The target is a heat shock protein DnaJ domain protein from Nitratifractor, possibly just one domain of it: MDIRKALEILGLPSLVTRREIKERYRQLARRYHPDRDEGDAARMGEINRAYETLMEYVENFRFRFDEEEINRHNPQASLNDKFKM

The starting binder is a 92-residue minibinder: SLSPAERARRARLSRILMYVLIDDFRDENPGVPEEVFEILYEIAEMGGIHGEVIAETRAAAQRARANGDEEMARALEAGEQYFVDFFAGPPQ

This is the structural model for those sequences.
Amino acid sequence: MDIRKALEILGLPSLVTRREIKERYRQLARRYHPDRDEGDAARMGEINRAYETLMEYVENFRFRFDEEEINRHNPQASLNDKFKM
Amino acid sequence: SLSPAERARRARLSRILMYVLIDDFRDENPGVPEEVFEILYEIAEMGGIHGEVIAETRAAAQRARANGDEEMARALEAGEQYFVDFFAGPPQ
């Protein structure tokens, strides 16, 4: 399943934390798990696949810790001040 | 009773949810010994629908209490209650 489809299935925006993905998953699972009278096994299967897709992406994401990324997060420096160091 | 095929389908659907719930319980309970969570994950991995996972967690707590391990028993009972509360709560 592609990530765009997974976000649509879970009703998530494009900028989310791992915690927000899990929280949305729990909300949908509480509603649709098959042991509830209002449950929907097909929908729950789709929700599970979407969750697995996003969590695999998050788990395998490669964070950058090069100088450009480090300097982007330095609150006391800008790109223009980089050469003064 | 559920047919074997229906049980397998429900167990597959429940496994991911139970892992998420165990993770949440772990995050909310940092003082609980790690071996409690290892037991919970193992119960979830062995399969079954969520009602069976809850029943196995209760059984594990009962065994711990029978062996005099009160701390383990209380932690497993808390985990069981967490699962029960999730499934008894109103849908969002």
């Amino acid at each position: 399943m592609d990530i765009r489809k997974a976000l649509e299935i879970l009703g998530l925006p494009s900028l989310v934390t791992r915690r927000e993905i899990k929280e949305r998953y729990r909300q949908l699972a509480r509603r649709y798990h098959p042991d509830r009278d209002e449950g929907d096994a097909a929908r729950m299967g789709e929700i599970n696949r979407a969750y697995e897709t996003l969590m695999e992406y998050v788990e395998n994401f490669r964070f950058r810790f090069d100088e450009e990324e480090i300097n982007r997060h330095n609150p006391q420096a800008s790109l223009n001040d980089k050469f003064k160091m | 009773s559920l047919s074997p095929a229906e049980r397998a389908r429900r167990a597959r659907l429940s496994r991911i949810l139970m892992y998420v719930l165990i993770d949440d319980f772990r995050d909310e309970n940092p003082g609980v010994p790690e071996e409690v969570f290892e037991i919970l994950y193992e119960i979830a991995e062995m399969g079954g629908i969520h009602g069976e996972v809850i029943a196995e967690t209760r059984a594990a707590a009962q065994r711990a209490r029978a062996n005099g391990d009160e701390e383990m028993a209380r932690a497993l009972e808390a985990g069981e209650q967490y699962f029960v509360d999730f499934f008894a709560g109103p849908p969002q």

On the target, the site spans a helix rich in positive charge (Lys22, Arg26, Arg30 and Arg31, alongside Tyr25 and Ala29), a loop from His33 to Arg36, and a helical stretch from Ala41 to Glu52. The binder lays its first helix across this surface, with further contacts from helix 3, helix 4 and its tail. Every structure and binding outcome here is computed, not measured. Each mutant is built on the reference, the best design so far, and compared with it.

## Mutant 1: p.Ile49Lys

With p.Ile49Lys, predicted binding stays put. The binder's Ile49, in a loop, only grazes the target's Asp35, while lysine settles against it. The opposite charges look well matched, but no salt bridge appears, and the starting design remains the reference.

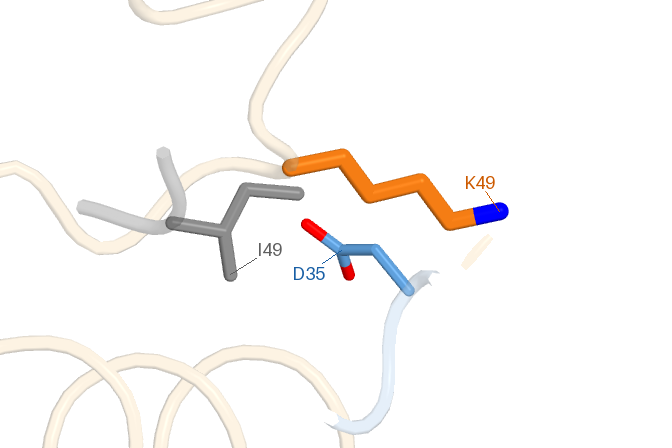
The p.Ile49Lys mutation beside Asp35, with the old side chain in gray, the new one in orange and target residues in blue. Only one of the repeated predictions is pictured each time, with dashes for its possible hydrogen bonds; the description keeps to bonds found in a majority of the models.

## Mutant 2: p.Leu21Pro

Following p.Leu21Pro, the target is expected to be bound far worse than by the reference. The binder's Leu21, in helix 1, only brushes the target's Arg26, and the mutant cannot be placed reliably on the target. Proline lacks the backbone NH that a helix needs, so it probably distorts the main binding helix.

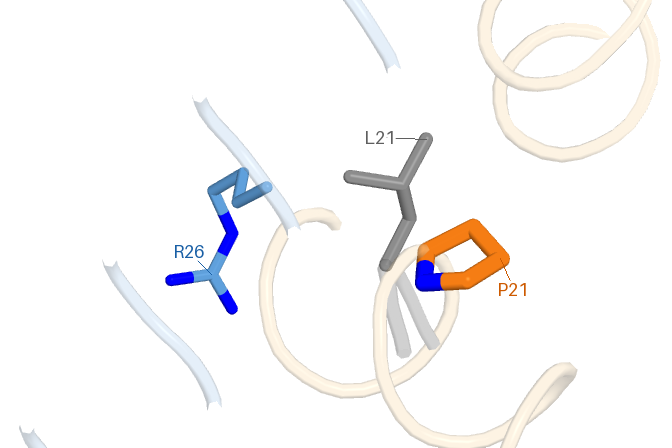
The p.Leu21Pro mutation with the target's Arg26.

## Mutant 3: p.Pro90Glu

Putting p.Pro90Glu in the binder's tail gives a design predicted to be on par with the reference. Both residues make only glancing contact with the target's Arg30, so the new acid finds no firm partner. The binder's Arg10 loses its salt bridge to the target's Asp35 at no apparent cost. Proline stays.

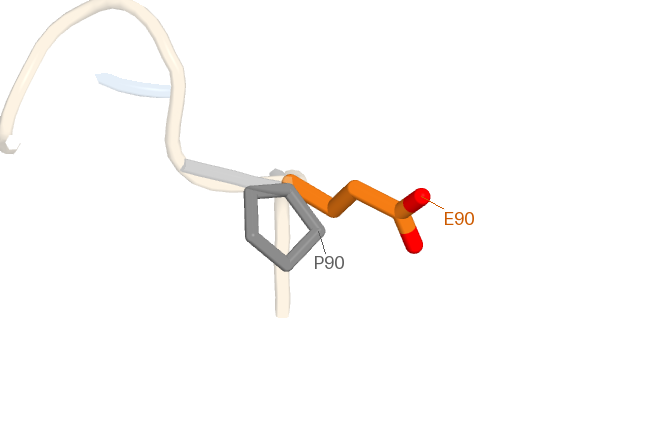
The p.Pro90Glu mutation, with no target residue close enough to draw.

## Mutant 4: p.Leu21Arg

Predicted binding goes down with p.Leu21Arg. The light touch of this helix 1 leucine on the target's Arg26 gives way to a complex with no dependable arrangement. Arginine suits helices, so the likelier trouble is a positive charge next to Arg26. Leucine may also support the binder's own fold, which would fit both replacements.

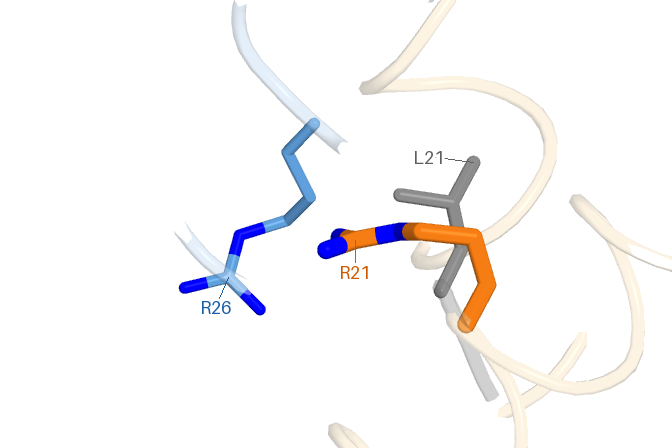
The p.Leu21Arg mutation with the target's Arg26.

## Mutant 5: p.Gln92Leu

After p.Gln92Leu, the target should be bound about as well as by the reference, according to the prediction. The binder's last residue skims the target's Gln27, Arg30 and Arg31 as glutamine, and rests against Gln27 as leucine. A chain end is often mobile, which may make that contact worth little. The mutation is not kept.

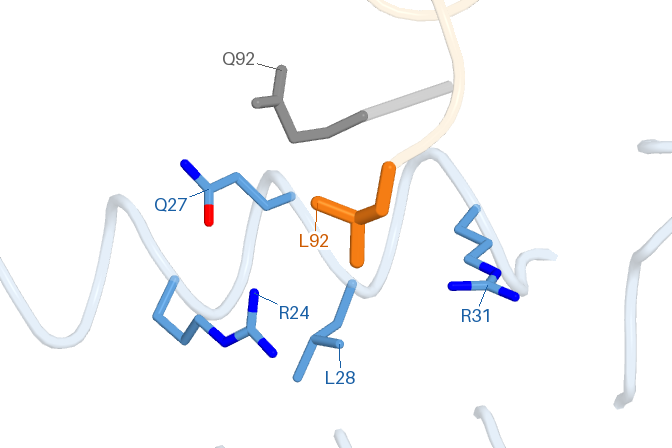
The p.Gln92Leu mutation with the target's Arg24, Gln27, Leu28 and Arg31.

## Mutant 6: p.Arg12Gln

The p.Arg12Gln mutant is modelled as an even match for the reference. Neither side chain at this helix 1 position holds a lasting contact with the target, which probably explains why the charge is dispensable. The binder's Ile16 slips off the target's Tyr51 without a noticeable penalty. The reference is unchanged.

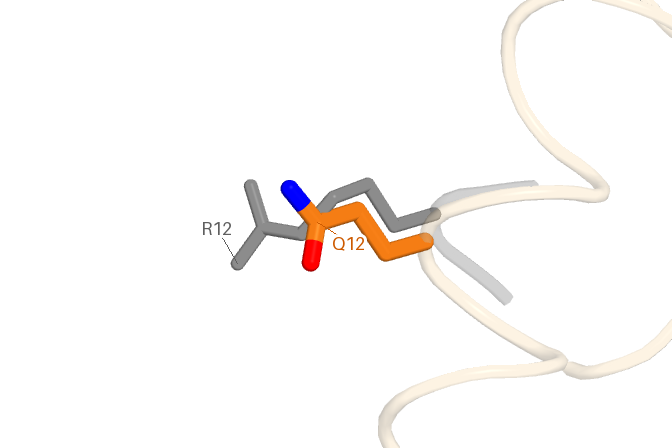
The p.Arg12Gln mutation, with no target residue near enough to show.

## Mutant 7: p.His50Asn

With p.His50Asn, predicted binding goes up. The binder's His50, in helix 3, hydrogen-bonds to the target's Asp35 and lies against it, and asparagine does the same. The contacts therefore do not explain the gain, though a compact amide may fit more comfortably beside the loop. This mutant becomes the reference.

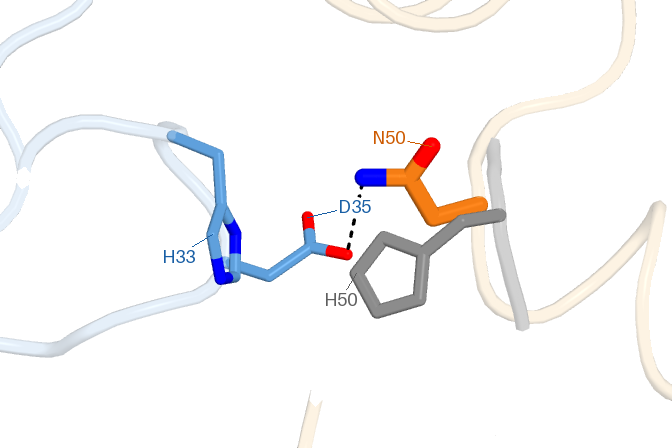
The p.His50Asn mutation with the target's His33 and Asp35.

## Mutant 8: p.Phe86Lys

Following p.Phe86Lys, the target is predicted to be held far more weakly than by the reference. The binder's Phe86, in helix 4, lies across the target's Arg26, Ala29 and Arg30, with a backbone hydrogen bond to Arg30. With lysine, no trustworthy bound position emerges. An aromatic ring pairs well with arginines, whereas lysine probably both forfeits that packing and repels them.

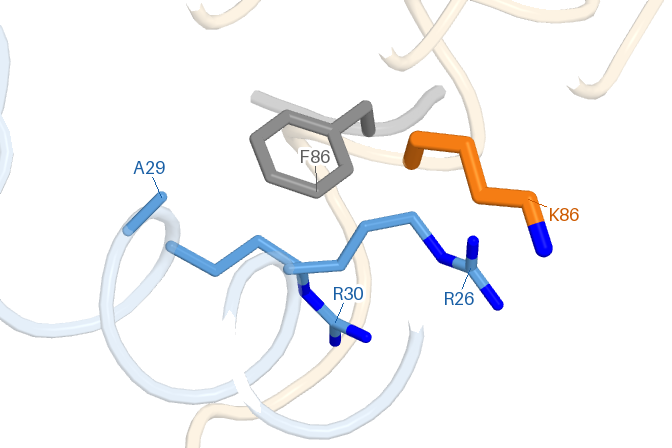
The p.Phe86Lys mutation with the target's Arg26, Ala29 and Arg30.

## Mutant 9: p.Leu17Ile

With p.Leu17Ile in helix 1, the binder is predicted to be level with the reference. The backbone hydrogen bond to the target's Tyr25 survives, while the side chain trades the target's Ala29 for Met44. The binder's Ile16 also loses touch with the target's Tyr51. Either hydrophobic shape seems to serve, and leucine stays.

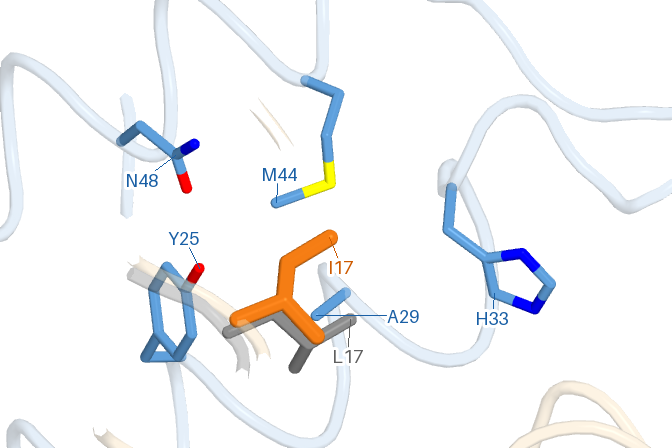
The p.Leu17Ile mutation among the target's Tyr25, Ala29, His33, Met44 and Asn48.

## Mutant 10: p.Phe86Leu

Computed binding drops with p.Phe86Leu. Leucine keeps the packing on the target's Arg30, but loses Arg26, Ala29 and the backbone hydrogen bond. Elsewhere, the binder's Leu17 gains packing on the target's Tyr25, and its Asn50 a backbone hydrogen bond to Asp35, without making up the difference. Taken with the lysine mutant, this suggests that helix 4 needs a broad ring here, beyond simple hydrophobicity.

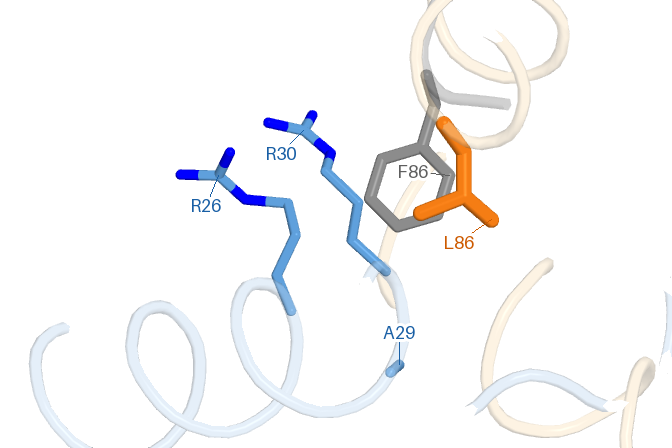
The p.Phe86Leu mutation with the target's Arg26, Ala29 and Arg30.

## Mutant 11: p.Leu13Asp

After p.Leu13Asp, the target is expected to be bound better than by the reference. The binder's Leu13, in helix 1, nestles against the target's Pro34, Ala41 and Met44 and makes a backbone hydrogen bond to Asn48. Aspartate gives up that hydrophobic patch to lie against Asn48 and hydrogen-bond with it. Meanwhile, the binder's Arg10 gains the target's Ala41, and its Leu17 gains Tyr25.

A carboxylate is a good acceptor for an asparagine amide, and the shorter side chain may let the helix settle differently. Asp13 joins Asn50 in the new reference.

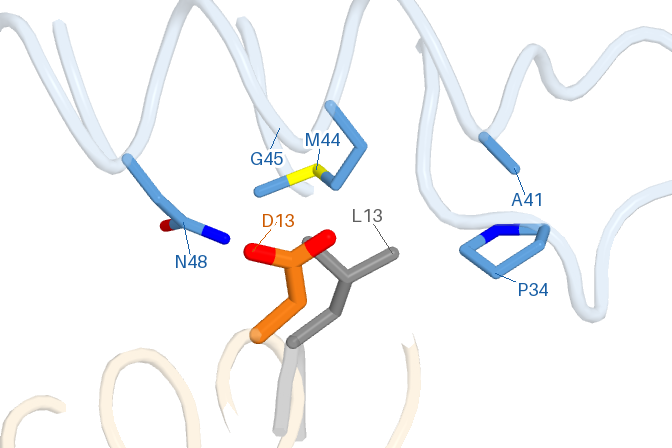
The p.Leu13Asp mutation among the target's Pro34, Ala41, Met44, Gly45 and Asn48.

## Mutant 12: p.Phe87Ser

The p.Phe87Ser mutant is predicted to be a far poorer binder than the reference. The binder's Phe87, in helix 4, leans on the target's His33, where serine leaves only a backbone hydrogen bond. The tail rearranges, making new backbone hydrogen bonds to the target's Arg30 and Arg36 while losing the one from Gly89 to Arg36. The binder's Leu17 also comes off the target's Ala29. The new polar contacts apparently cannot replace the ring's packing.

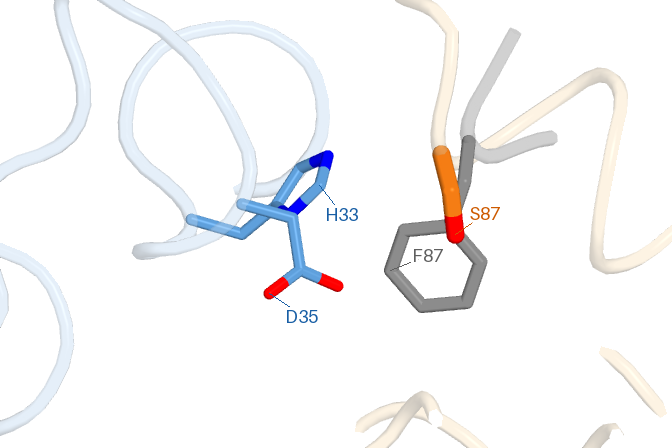
The p.Phe87Ser mutation with the target's His33 and Asp35.

## Mutant 13: p.Asp13Asn

With p.Asp13Asn, predicted binding falls sharply. Asparagine at this helix 1 position still hydrogen-bonds to the target's Asn48, but its packing moves from Asn48 to Met44. The binder's Arg9 replaces Arg10 against the target's Ala41, Asn50 stops packing on Asp35, and Gly89 loses its backbone hydrogen bond to Arg36.

Aspartate and asparagine are nearly the same size, so shortness alone is unlikely to explain why aspartate beats leucine. The negative charge itself seems to matter.

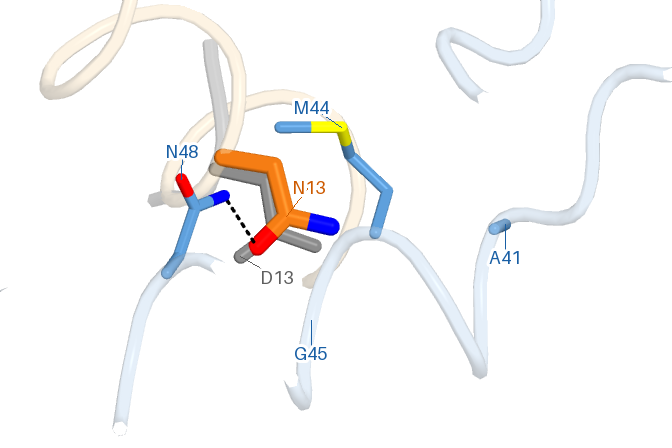
The p.Asp13Asn mutation among the target's Ala41, Met44, Gly45 and Asn48.

## Mutant 14: p.Arg10Ile

Following p.Arg10Ile, the modelled hold on the target is much weaker than the reference's. The binder's Arg10, early in helix 1, reaches the target's Pro34 and Ala41, while isoleucine touches only Ala41. The salt bridge to Asp35 is already absent from this reference, so the loss may lie in arginine's long reach to the loop. One packing contact is only a partial explanation for so large a drop.

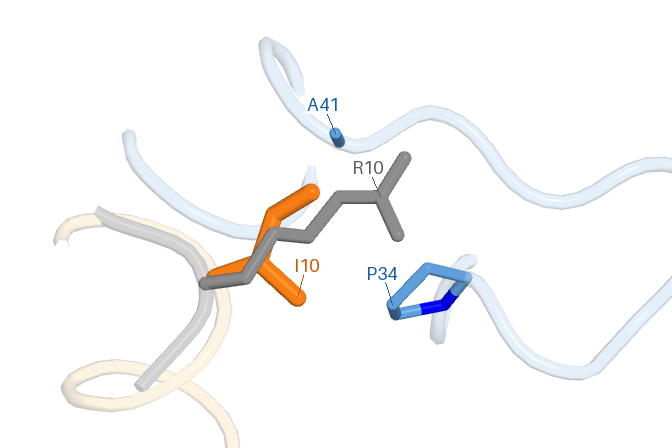
The p.Arg10Ile mutation with the target's Pro34 and Ala41.

## Mutant 15: p.Ile16Glu

Placing p.Ile16Glu in helix 1 yields what is expected to be a far weaker binder than the reference. Isoleucine fits against the target's Asn48, Tyr51 and Glu52. Glutamate loses that packing and sits close to Glu52, where like charges probably repel. Although much of the site is positive, this corner appears to be a poor place for an acid.

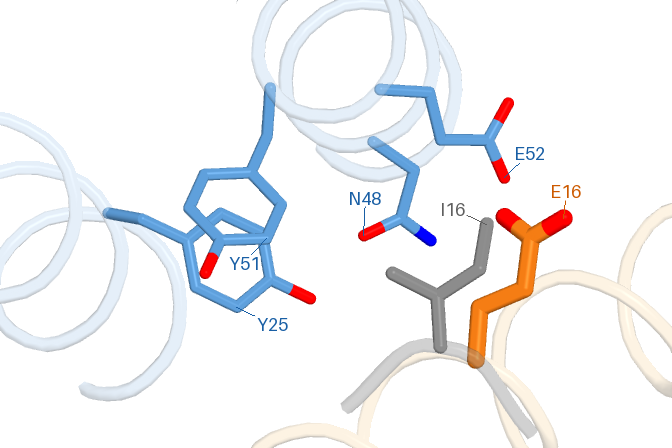
The p.Ile16Glu mutation among the target's Tyr25, Asn48, Tyr51 and Glu52.

## Mutant 16: p.Val20Asp

Predicted binding rises with p.Val20Asp. The binder's Val20, in helix 1, sits among the target's Lys22, Tyr25, Arg26 and Tyr51. Aspartate keeps the packing on the last three, forms salt bridges with Lys22 and Arg26, and hydrogen-bonds to Tyr51. It seems to satisfy polar groups that valine can only cover.

The binder also gains a backbone hydrogen bond from Asp13 to the target's Asn48, along with packing of Leu21 on Arg26 and Gln92 on Gln27. This mutant takes over as the reference, keeping Asp13 and Asn50.

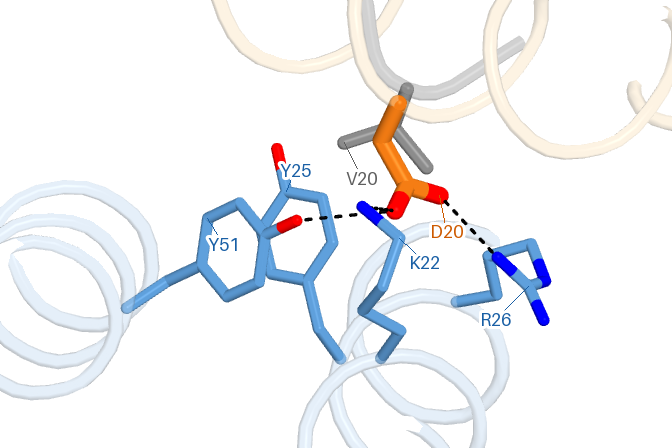
The p.Val20Asp mutation among the target's Lys22, Tyr25, Arg26 and Tyr51.

## Mutant 17: p.Pro91Ala

After p.Pro91Ala, the target is predicted to be bound as well as by the reference. The binder's Pro91, in the tail, rests on the target's Arg31 and Arg36, whereas alanine just brushes Arg36. The neighbouring Gln92 also leaves the target's Gln27. These peripheral contacts seem to contribute little, and proline is retained.

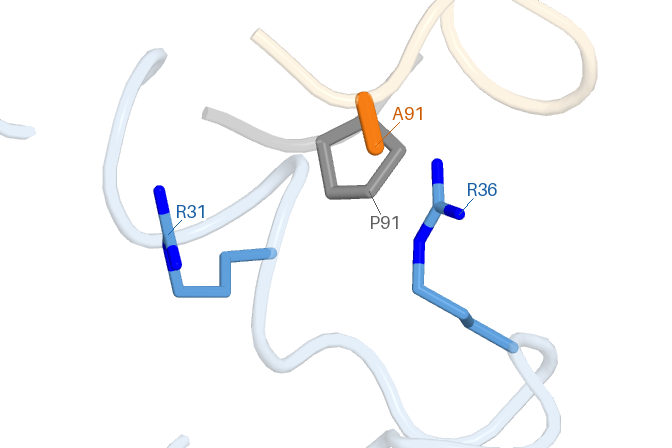
The p.Pro91Ala mutation with the target's Arg31 and Arg36.

## Mutant 18: p.Asp20Gln

With p.Asp20Gln, the binder is computed to be far poorer than the reference. Glutamine at this helix 1 position still hydrogen-bonds to the target's Tyr51 and lies against Lys22 and Tyr25, but the salt bridges vanish. The binder's residues 20, 21 and 24 all stop packing on the target's Arg26, and Gln92 leaves Gln27. Since aspartate outdoes both valine and glutamine, its charge is the likely advantage, though glutamine's extra length may also hurt.

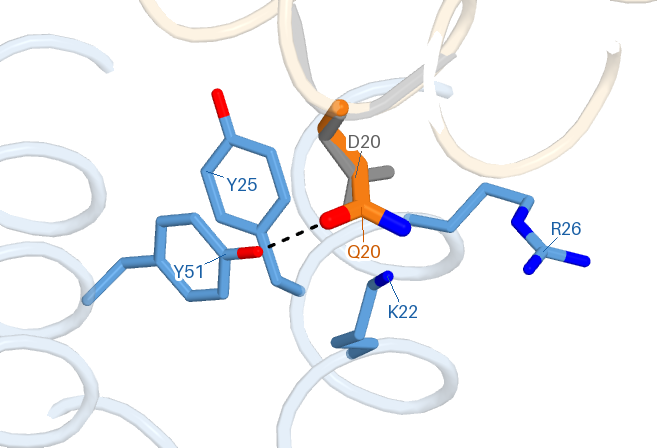
The p.Asp20Gln mutation among the target's Lys22, Tyr25, Arg26 and Tyr51.

## What this target wants

The best design is mutant 16, which carries p.Leu13Asp, p.Val20Asp and p.His50Asn. It is predicted to bind far better than the starting design, with a confidently modelled interface.

Its sequence is: SLSPAERARRARDSRILMYDLIDDFRDENPGVPEEVFEILYEIAEMGGINGEVIAETRAAAQRARANGDEEMARALEAGEQYFVDFFAGPPQ

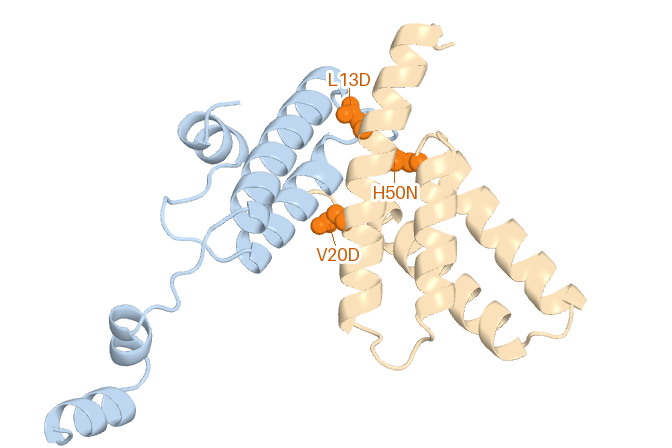
The final complex, with the target in pale blue, the binder in pale orange and the side chains that differ from the start as orange spheres.

The predictions favor carefully placed acids along the binder's helix 1. Asp13 meets the target's Asn48, and Asp20 pairs with its Lys22 and Arg26, which also form salt bridges with the binder's Asp23 and Asp24, respectively. Neutral amides are poor substitutes at positions 13 and 20.

Between those acids, the predictions favor hydrophobic side chains: isoleucine at 16 against the target's Asn48, Tyr51 and Glu52, and leucine or isoleucine at 17 near Tyr25. They also favor the binder's long Arg10 reaching the target's Pro34, and asparagine over histidine at 50, beside Asp35. In helix 4, aromatic rings are preferred, with Phe86 across the target's Arg26, Ala29 and Arg30, and Phe87 on His33.

The changes to avoid are smaller or charged replacements for those rings, an acid facing the target's Glu52, positive charge near its Arg26, and proline within helix 1. Binder positions 12, 49 and 90 to 92 tolerate the substitutions tried, but show no predicted gain from them.